Interviewer: The starting design is an antibody Fv against a Winkia protein containing a putative pyridoxamine 5'-phosphate oxidase domain.

The target: MSIPVPFTSLAQVLKNYNSATLITLREGGFAKVMTVDPILKGGKILVANPRQSIKQNVAANNHVTLLWQPLQRHGWTLIVDGYGTIVADLLEIQMHSGMLHRPRAHGDGPAATVY

The starting design: VH: EVQLVESGGGLVQPGGSLRLSCAASGFTYEYDSNHWVRQSPGKGLEWVARIFILDGDTRYADSVKGRFTISADTSKNTAYLQMNSLRAEDTAIYYCSRWVFFSFELEAYWGQGTLVTVSS VL: DIQMTQSPILLSASVGDRVTITCRASQDIFFGLAWYQQRTNGSPRLLIYSANTLQSGVPSRFSGSRSGTDFTLTISSLQPEDIADYYCQQIFSTPRTFGAGTKVEIK

This is the structural model for those sequences.
């Protein structure tokens, strides 16, 4: 089950989440998966002080995904795809798309918090 | 704007210690870092160390690892460089630099530098 | 460590000339390059970051470009106040290594 989330709703939706998982693409290999604490600023998503391996992945391939797991059992996972840019020790992510997702088997969980 | 003032430089013998301070006037953003960069007479610029203010993450040049420690006190808006086991080759002007993300612009501020002389 | 090879060491030019300074990185740093100006008795001043992004308050005669691991700072029309030392720095990884510098003087 999927519910679209526009960037304009992202700040409100994120009030119900904590840390994110950042997924970046390695050349010819498995994805790099790391816990991050992004913030929203000026129409973009910011990740501070990314590890060098994340900087290399994003600089070579700018496609990134952020995933926030729900805080409540069988809640909605927030998934954001975007384009990353490395600026010194910052990762800027321009949101491409966002959605709330959960499998149908989790339908006994809480309602979505989309505005 | 941020202004940076370095202090704590001076003359010290080899093997001695100094603590440099970098006091910032203004406010700290969540996504900023403090750097120390040194410049020797007749040499260029050398990056020494960095602390990322949000998480306290530190990085060092190999030439100073184990001898220098960078830290920050956010309540005083001040960064420090503790320099131990000083050597003659550590003689330089030490600049404090603060890199700040503000409204999608990266800004870098520099102090005027403080001289460290390591000599017998 | 990533080495930054900067050239020329000394650049003599006339007011109004187009001048270029180059840096080569020893490995890929993508767009992770900054350019600085340092006037006599002054602190470094950030001119350009991310290889080609002009810092606020820097005159538009300054520009930066990248071709692979080769980076160029250009002053389109040299002014008397541009007499300074210029440095590149890779800011992609630590240590954030500097080039050796270029002294720009007016002839």
């Amino acid at each position: 089950m999927s519910i679209p989330v526009p960037f304009t709703s992202l700040a409100q939706v994120l009030k119900n989440y904590n840390s994110a998982t950042l997924i970046t693409l390695r050349e010819g290999g498995f994805a790099k998966v790391m816990t991050v604490d992004p913030i929203l600023k000026g129409g973009k998503i910011l990740v501070a002080n990314p590890r060098q391996s994340i900087k290399q992945n994003v600089a070579a391939n700018n496609h990134v995904t952020l995933l926030w797991q729900p805080l409540q059992r069988h809640g909605w996972t927030l998934i954001v795809d975007g384009y990353g840019t490395i600026v010194a020790d910052l990762l800027e992510i321009q949101m491409h798309s966002g959605m709330l997702h959960r499998p149908r088997a989790h339908g006994d969980g809480p309602a979505a918090t989309v505005y | 704007e941020v202004q940076l003032v370095e202090s704590g430089g001076g003359l010290v013998q080899p093997g001695g210690s100094l603590r440099l301070s970098c006091a910032a006037s203004g406010f700290t953003y969540e996504y900023d870092s403090n750097h120390w960069v040194r410049q020797s007479p007749g040499k260029g610029l050398e990056w020494v160390a960095r602390i990322f203010i949000l998480d306290g993450d530190t990085r060092y040049a190999d030439s100073v690892k184990g001898r220098f420690t960078i830290s920050a006190d956010t309540s005083k808006n001040t960064a420090y460089l503790q320099m131990n086991s000083l050597r003659a080759e550590d003689t330089a002007i030490y600049y404090c630099s603060r890199w700040v993300f503000f409204s999608f612009e990266l800004e870098a501020y520099w102090g005027q530098g403080t001289l460290v002389t390591v000599s017998s | 460590d990533i080495q930054m090879t900067q050239s020329p060491i000394l650049l003599s030019a006339s007011v109004g000339d187009r001048v270029t300074i180059t840096c080569r990185a020893s490995q890929d740093i993508f767009f992770g390059l900054a350019w600085y100006q340092q006037r006599t008795n002054g602190s470094p001043r950030l001119l350009i970051y991310s290889a080609n992004t002009l810092q606020s308050g820097v005159p538009s005669r300054f520009s930066g470009s990248r071709s692979g691991t080769d980076f160029t700072l250009t002053i389109s029309s040299l002014q008397p106040e541009d007499i300074a030392d210029y440095y590149c720095q890779q800011i992609f990884s630590t240590p954030r290594t500097f080039g050796a510098g270029t002294k720009v003087e007016i002839k």

How does it sit?

Designer: Every structure and outcome here comes from computation, not measurement. Numbering runs sequentially along each chain; residues marked VH or VL are the binder's, and all others the target's.

VH Arg50, VH Asp55 and VH Asp57 hydrogen-bond to Asn49, while VH Arg50 and VL Arg96 form salt bridges with Asp89. VH Tyr31, VH Phe52 and VH Phe101 gather around Leu90. VL Phe30 and VL Phe92 lie along the helical stretch from Gln52 to Ala60.

Interviewer: Would it bind better or worse with histidine in place of VH Asp55?

Designer: Far worse, by prediction. The aspartate hydrogen-bonds to Asn49, and histidine changes both shape and charge there. The variant has no reliable pose, so blaming that bond is only an inference.

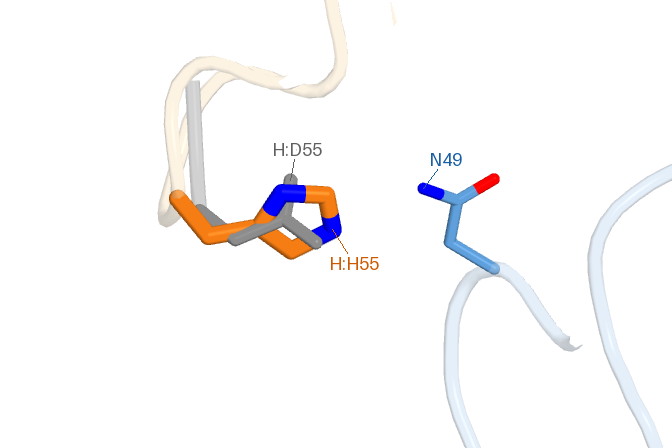
Histidine (orange) in place of VH Asp55 (gray), overlaid on the earlier pose beside target Asn49 (blue). Only one of the repeated predictions is pictured each time, with dashes for its possible hydrogen bonds; a bond that most other predictions lack is treated as absent in the text.

Interviewer: With phenylalanine in place of VL Tyr49, does it bind more or less avidly?

Designer: Much less avidly, the prediction says. This framework tyrosine rests against Val87. Only its hydroxyl is removed, yet the binder can no longer be placed confidently, which the contacts don't explain.

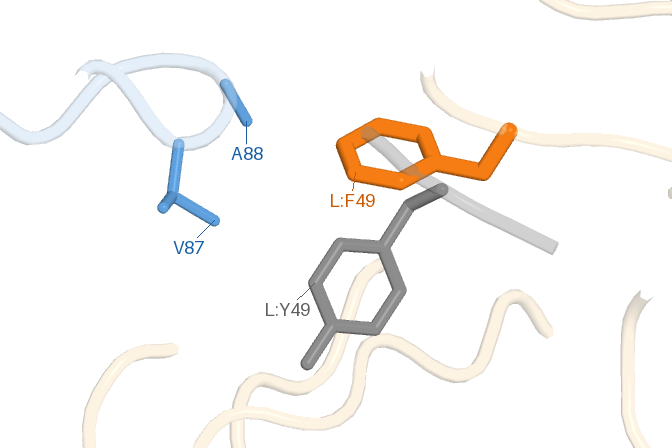
Phenylalanine in place of VL Tyr49, with target Val87 and Ala88.

Interviewer: Predict how tyrosine in place of VH Glu30 and lysine in place of VH Leu54 affect complex formation.

Designer: It is predicted to be favoured, and this becomes the incumbent. The glutamate only grazes Ile39. The tyrosine lies against Ile39, Leu46, Val47 and Ala48, and hydrogen-bonds to the backbone of Asp37, Leu46 and Ala48. A ring with a polar tip plausibly suits this greasy patch with exposed backbone. The lysine holds no lasting contact where leucine brushes Ala48, though neither mutation is tested alone.

Meanwhile VH Tyr31 shifts from Ile39 to Asp89, VH Asp55 loses its Asn49 bond, and VH Phe104 leaves Lys44.

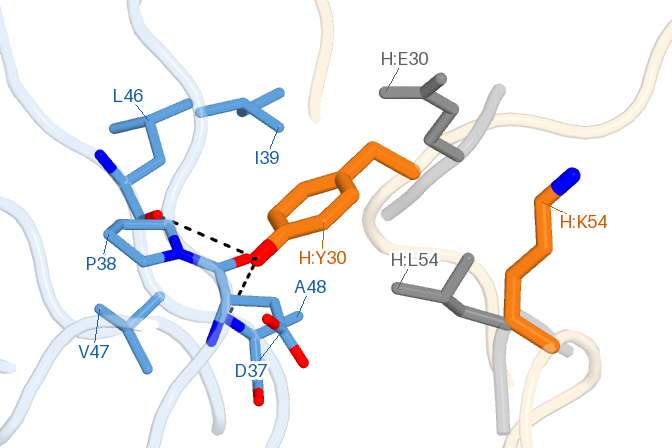
Tyrosine in place of VH Glu30 and lysine in place of VH Leu54, with target Asp37 to Ile39 and Leu46 to Ala48.

Interviewer: Better or worse with tyrosine in place of VL Phe30?

Designer: Neither; predicted binding is similar, so the incumbent stays. Both rings touch Ala59 and Ala60. Tyrosine adds packing and a hydrogen bond with Gln56, perhaps merely replacing bonds to water.

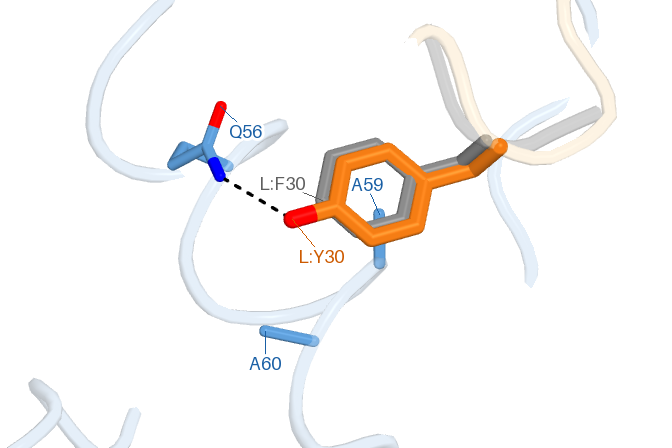
Tyrosine in place of VL Phe30, with target Gln56, Ala59 and Ala60.

Interviewer: Is binding more or less avid with asparagine in place of VH Tyr30 and glutamate in place of VH Asp55?

Designer: Far less, as modelled, and no dependable pose emerges. Asparagine probably cannot fill the tyrosine's patch or reach the same backbone, but the longer acid near Asn49 may also cost something.

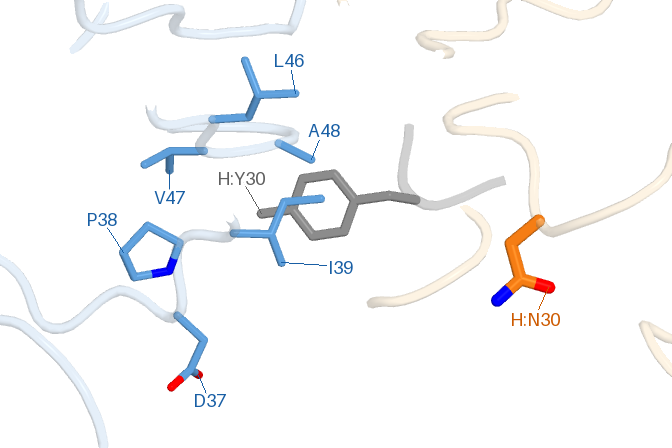
Asparagine in place of VH Tyr30, overlaid on the earlier pose near target Asp37, Ile39, Leu46 and Ala48.

Interviewer: What happens to complex formation with leucine in place of VH Phe101 and arginine in place of VL Phe92?

Designer: It is predicted to be strongly disfavoured. The VH ring covers Leu46, Leu90 and Glu92; the VL ring covers Lys55, Gln56 and Ala59. Leucine offers less surface and arginine might repel Lys55, but the new arrangement is too uncertain to tell.

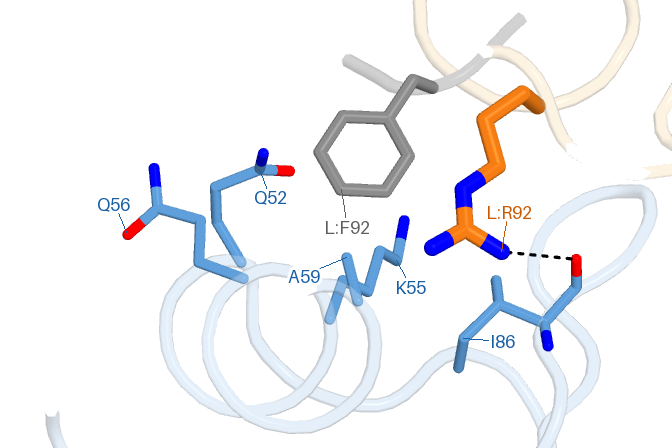
Arginine in place of VL Phe92, with target Gln52, Lys55, Gln56 and Ala59.

Interviewer: Would it bind better or worse with tyrosine in place of VH Phe101?

Designer: Better, by prediction, making this the incumbent. The ring keeps its contacts with Leu46, Leu90 and Glu92 and adds a hydrogen bond to Glu92. As the only change, the hydroxyl likely explains the gain.

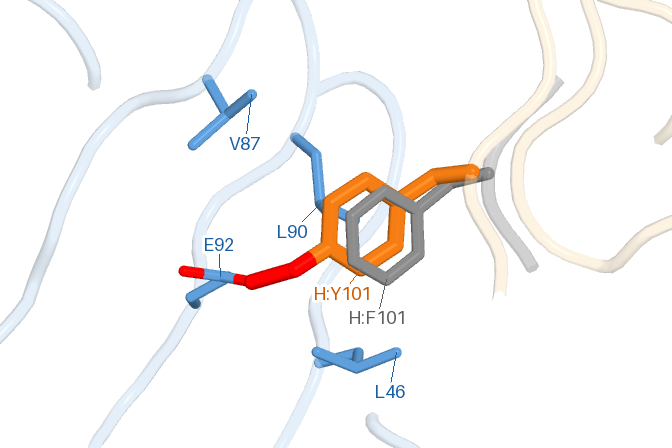
Tyrosine in place of VH Phe101, with target Leu46, Leu90 and Glu92.

Interviewer: On this incumbent, does tyrosine in place of VL Phe30 make binding more or less avid?

Designer: Apparently neither; computed binding looks unchanged, and phenylalanine stays. Tyrosine keeps Ala59 and Ala60 but here loses touch with Gln56, so its hydroxyl seems to lack a dependable partner.

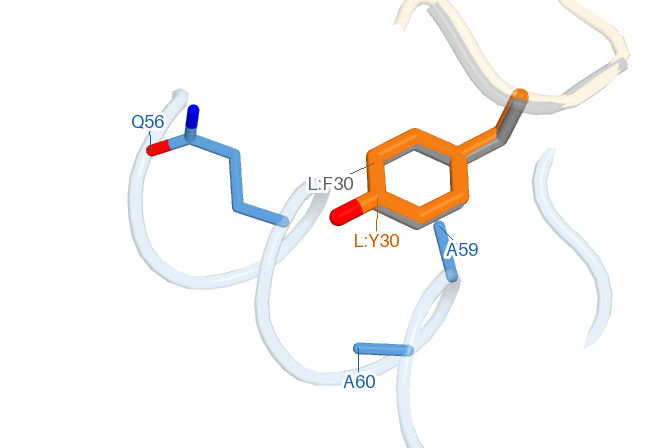
Tyrosine in place of VL Phe30, beside target Gln56, Ala59 and Ala60.

Interviewer: Predict complex formation with valine in place of VH Tyr30.

Designer: It is expected to be disfavoured. Valine retains neither the tyrosine's packing nor its bonds to the target backbone, and VL Phe30 also loses Gln56. Being hydrophobic seems insufficient without length and a polar tip.

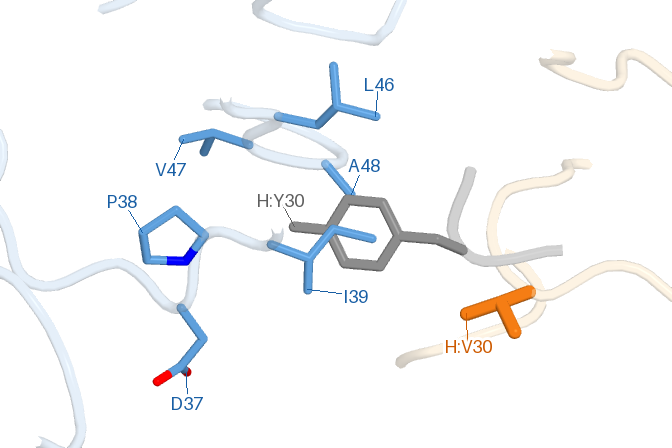
Valine in place of VH Tyr30, with target Asp37, Ile39, Leu46 and Ala48.

Interviewer: Better or worse with arginine in place of VH Tyr31, glutamine in place of VH Phe52 and tyrosine in place of VH Phe104?

Designer: Far worse, by prediction, with no trustworthy pose. In the incumbent, VH Tyr31 bonds to the Asp89 backbone and leans on Leu90, VH Phe52 meets Asn49 and Asp89, and VH Phe104 touches Gly42. Trading two rings for flexible polar chains may undo that packing, though no mutation is isolated.

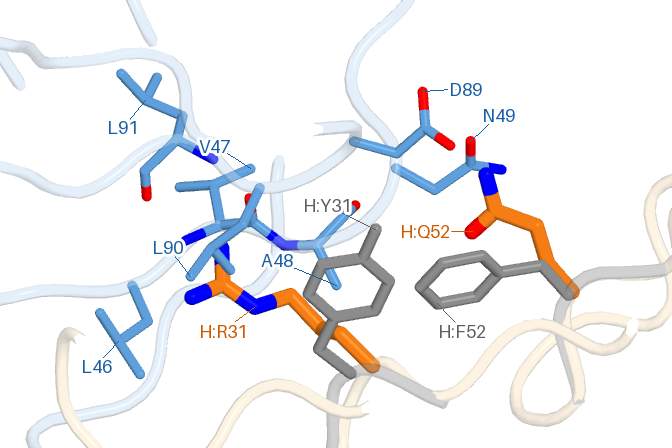
Arginine in place of VH Tyr31 and glutamine in place of VH Phe52, overlaid on the earlier pose near target Asn49, Asp89 and Leu90.

Interviewer: More or less avid with histidine in place of VH Tyr31 and glycine in place of VH Tyr101?

Designer: Much less, as computed, and the placement is uncertain. Both tyrosines contact Leu90. Shrinking one and deleting the other's side chain probably uncovers it and forfeits the Glu92 bond.

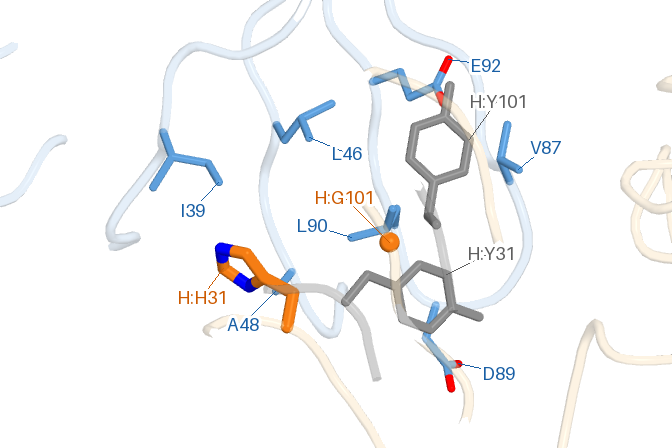
Histidine in place of VH Tyr31 and glycine in place of VH Tyr101, with target Leu46, Asp89, Leu90 and Glu92.

Interviewer: How does complex formation fare with methionine in place of VH Arg50 and tyrosine in place of VL Phe92?

Designer: It is predicted to be disfavoured. Methionine loses the Asn49 hydrogen bond and only skims Asp89, although VH Arg59 steps in to engage both. The tyrosine keeps the backbone bonds to Gln52 and Lys55 but loses the packing along the helix, and VL Phe30 slips off Gln56 and Ala60. Either mutation could be responsible.

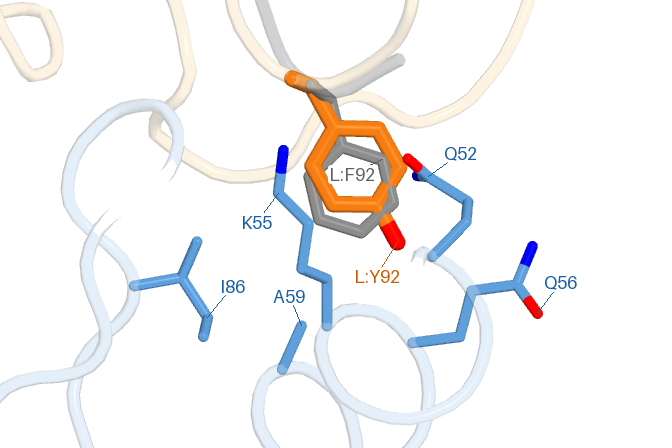
Tyrosine in place of VL Phe92, with target Gln52, Lys55, Gln56 and Ala59.

Interviewer: Better or worse with aspartate in place of VH Tyr31 and tryptophan in place of VL Ser50?

Designer: Far worse, as modelled, with no settled pose. Aspartate would bring negative charge to Asp89 where a ring sits, while tryptophan may crowd Ile86 and Val87, which serine just brushes.

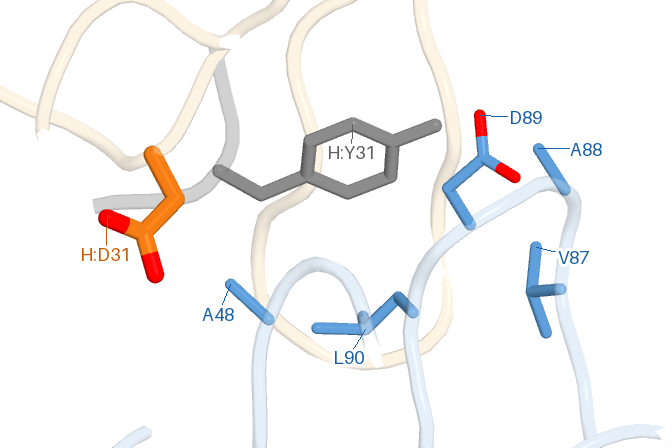
Aspartate in place of VH Tyr31, overlaid on the earlier pose near target Asp89 and Leu90.

Interviewer: More or less avid with arginine in place of VH Tyr101, leucine in place of VH Phe104 and leucine in place of VL Ile91?

Designer: Much less, the prediction says. Arginine may suit Leu46 and Leu90 poorly, and the other mutations could disturb packing at Gly42 and Ala88. Without a credible pose, the cause stays open.

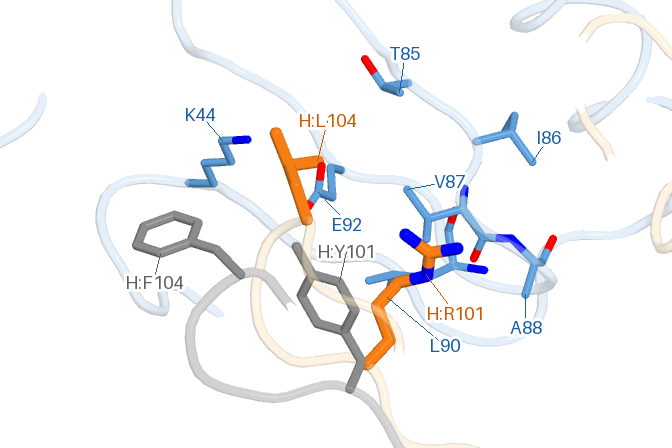
Arginine in place of VH Tyr101 and leucine in place of VH Phe104, overlaid on the earlier pose near target Lys44, Leu90 and Glu92.

Interviewer: Predict complex formation with glutamate in place of VH Phe102, aspartate in place of VH Phe104 and histidine in place of VL Thr94.

Designer: It is predicted to be favoured, giving a new incumbent. Glutamate turns an idle position into a salt bridge with Lys41. Aspartate gives up packing on Gly42 and lightly touches it and Lys41, while histidine just reaches Asp89 where threonine has no stable contact. Charge pairing is a plausible reason, but the gain belongs to the trio.

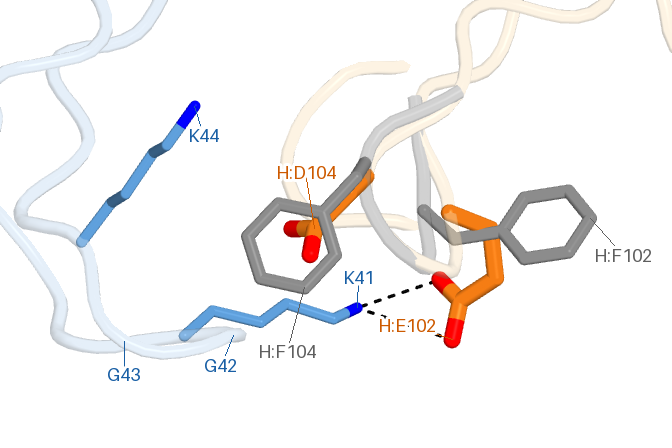
Glutamate in place of VH Phe102 and aspartate in place of VH Phe104, with target Lys41 to Lys44.

Interviewer: Better or worse with threonine in place of VH Tyr30, phenylalanine in place of VH Tyr31 and leucine in place of VH Phe52?

Designer: Far worse, by prediction. Both tyrosines' bonds to the target backbone vanish. Threonine scarcely reaches Ile39 and Lys41, phenylalanine moves onto Ile39, Leu46 and Ala48, and leucine trades Ala48 for Asp89. VH Asp104 also ends up near the like-charged Glu92. Packing alone seems not to replace those bonds.

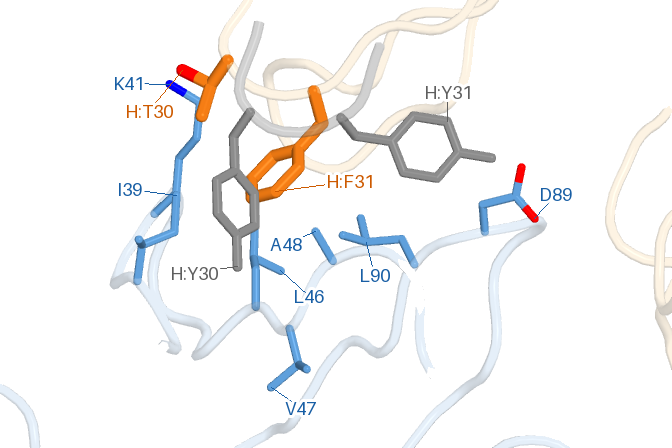
Threonine in place of VH Tyr30 and phenylalanine in place of VH Tyr31, with target Ile39, Leu46, Ala48 and Asp89.

Interviewer: Which design is best overall?

Designer: The incumbent, carrying VH Tyr30, VH Lys54, VH Tyr101, VH Glu102, VH Asp104 and VL His94. It is predicted to bind far better than the start, with a confidently modelled interface.

Its sequence: VH: EVQLVESGGGLVQPGGSLRLSCAASGFTYYYDSNHWVRQSPGKGLEWVARIFIKDGDTRYADSVKGRFTISADTSKNTAYLQMNSLRAEDTAIYYCSRWVYESDELEAYWGQGTLVTVSS VL: DIQMTQSPILLSASVGDRVTITCRASQDIFFGLAWYQQRTNGSPRLLIYSANTLQSGVPSRFSGSRSGTDFTLTISSLQPEDIADYYCQQIFSHPRTFGAGTKVEIK

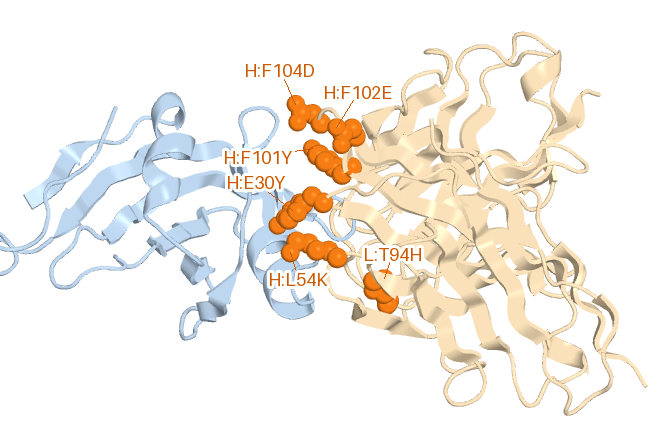
The final complex, with the target pale blue, the binder pale orange and the mutated side chains as orange spheres.

Interviewer: What does this target want from a binder?

Designer: The predictions favour rings that both pack and hydrogen-bond: VH Tyr30 reaching the backbone around Leu46, VH Tyr31 at Asp89 and Leu90, and VH Tyr101 spanning Leu46, Leu90 and Glu92. Around them, they favour complementary polar groups, with VH Arg50 and VL Arg96 at Asp89, VH Asp55 and VH Asp57 at Asn49, and probably an acid such as VH Glu102 at Lys41.

They also favour keeping VH Phe52 by Asn49, VL Tyr49 on Val87 and VL Phe92 on the helix, while VL position 30 accepts phenylalanine or tyrosine. They disfavour designs that swap the central rings for short or charged side chains, and an added hydroxyl appears to help only where it finds a steady partner.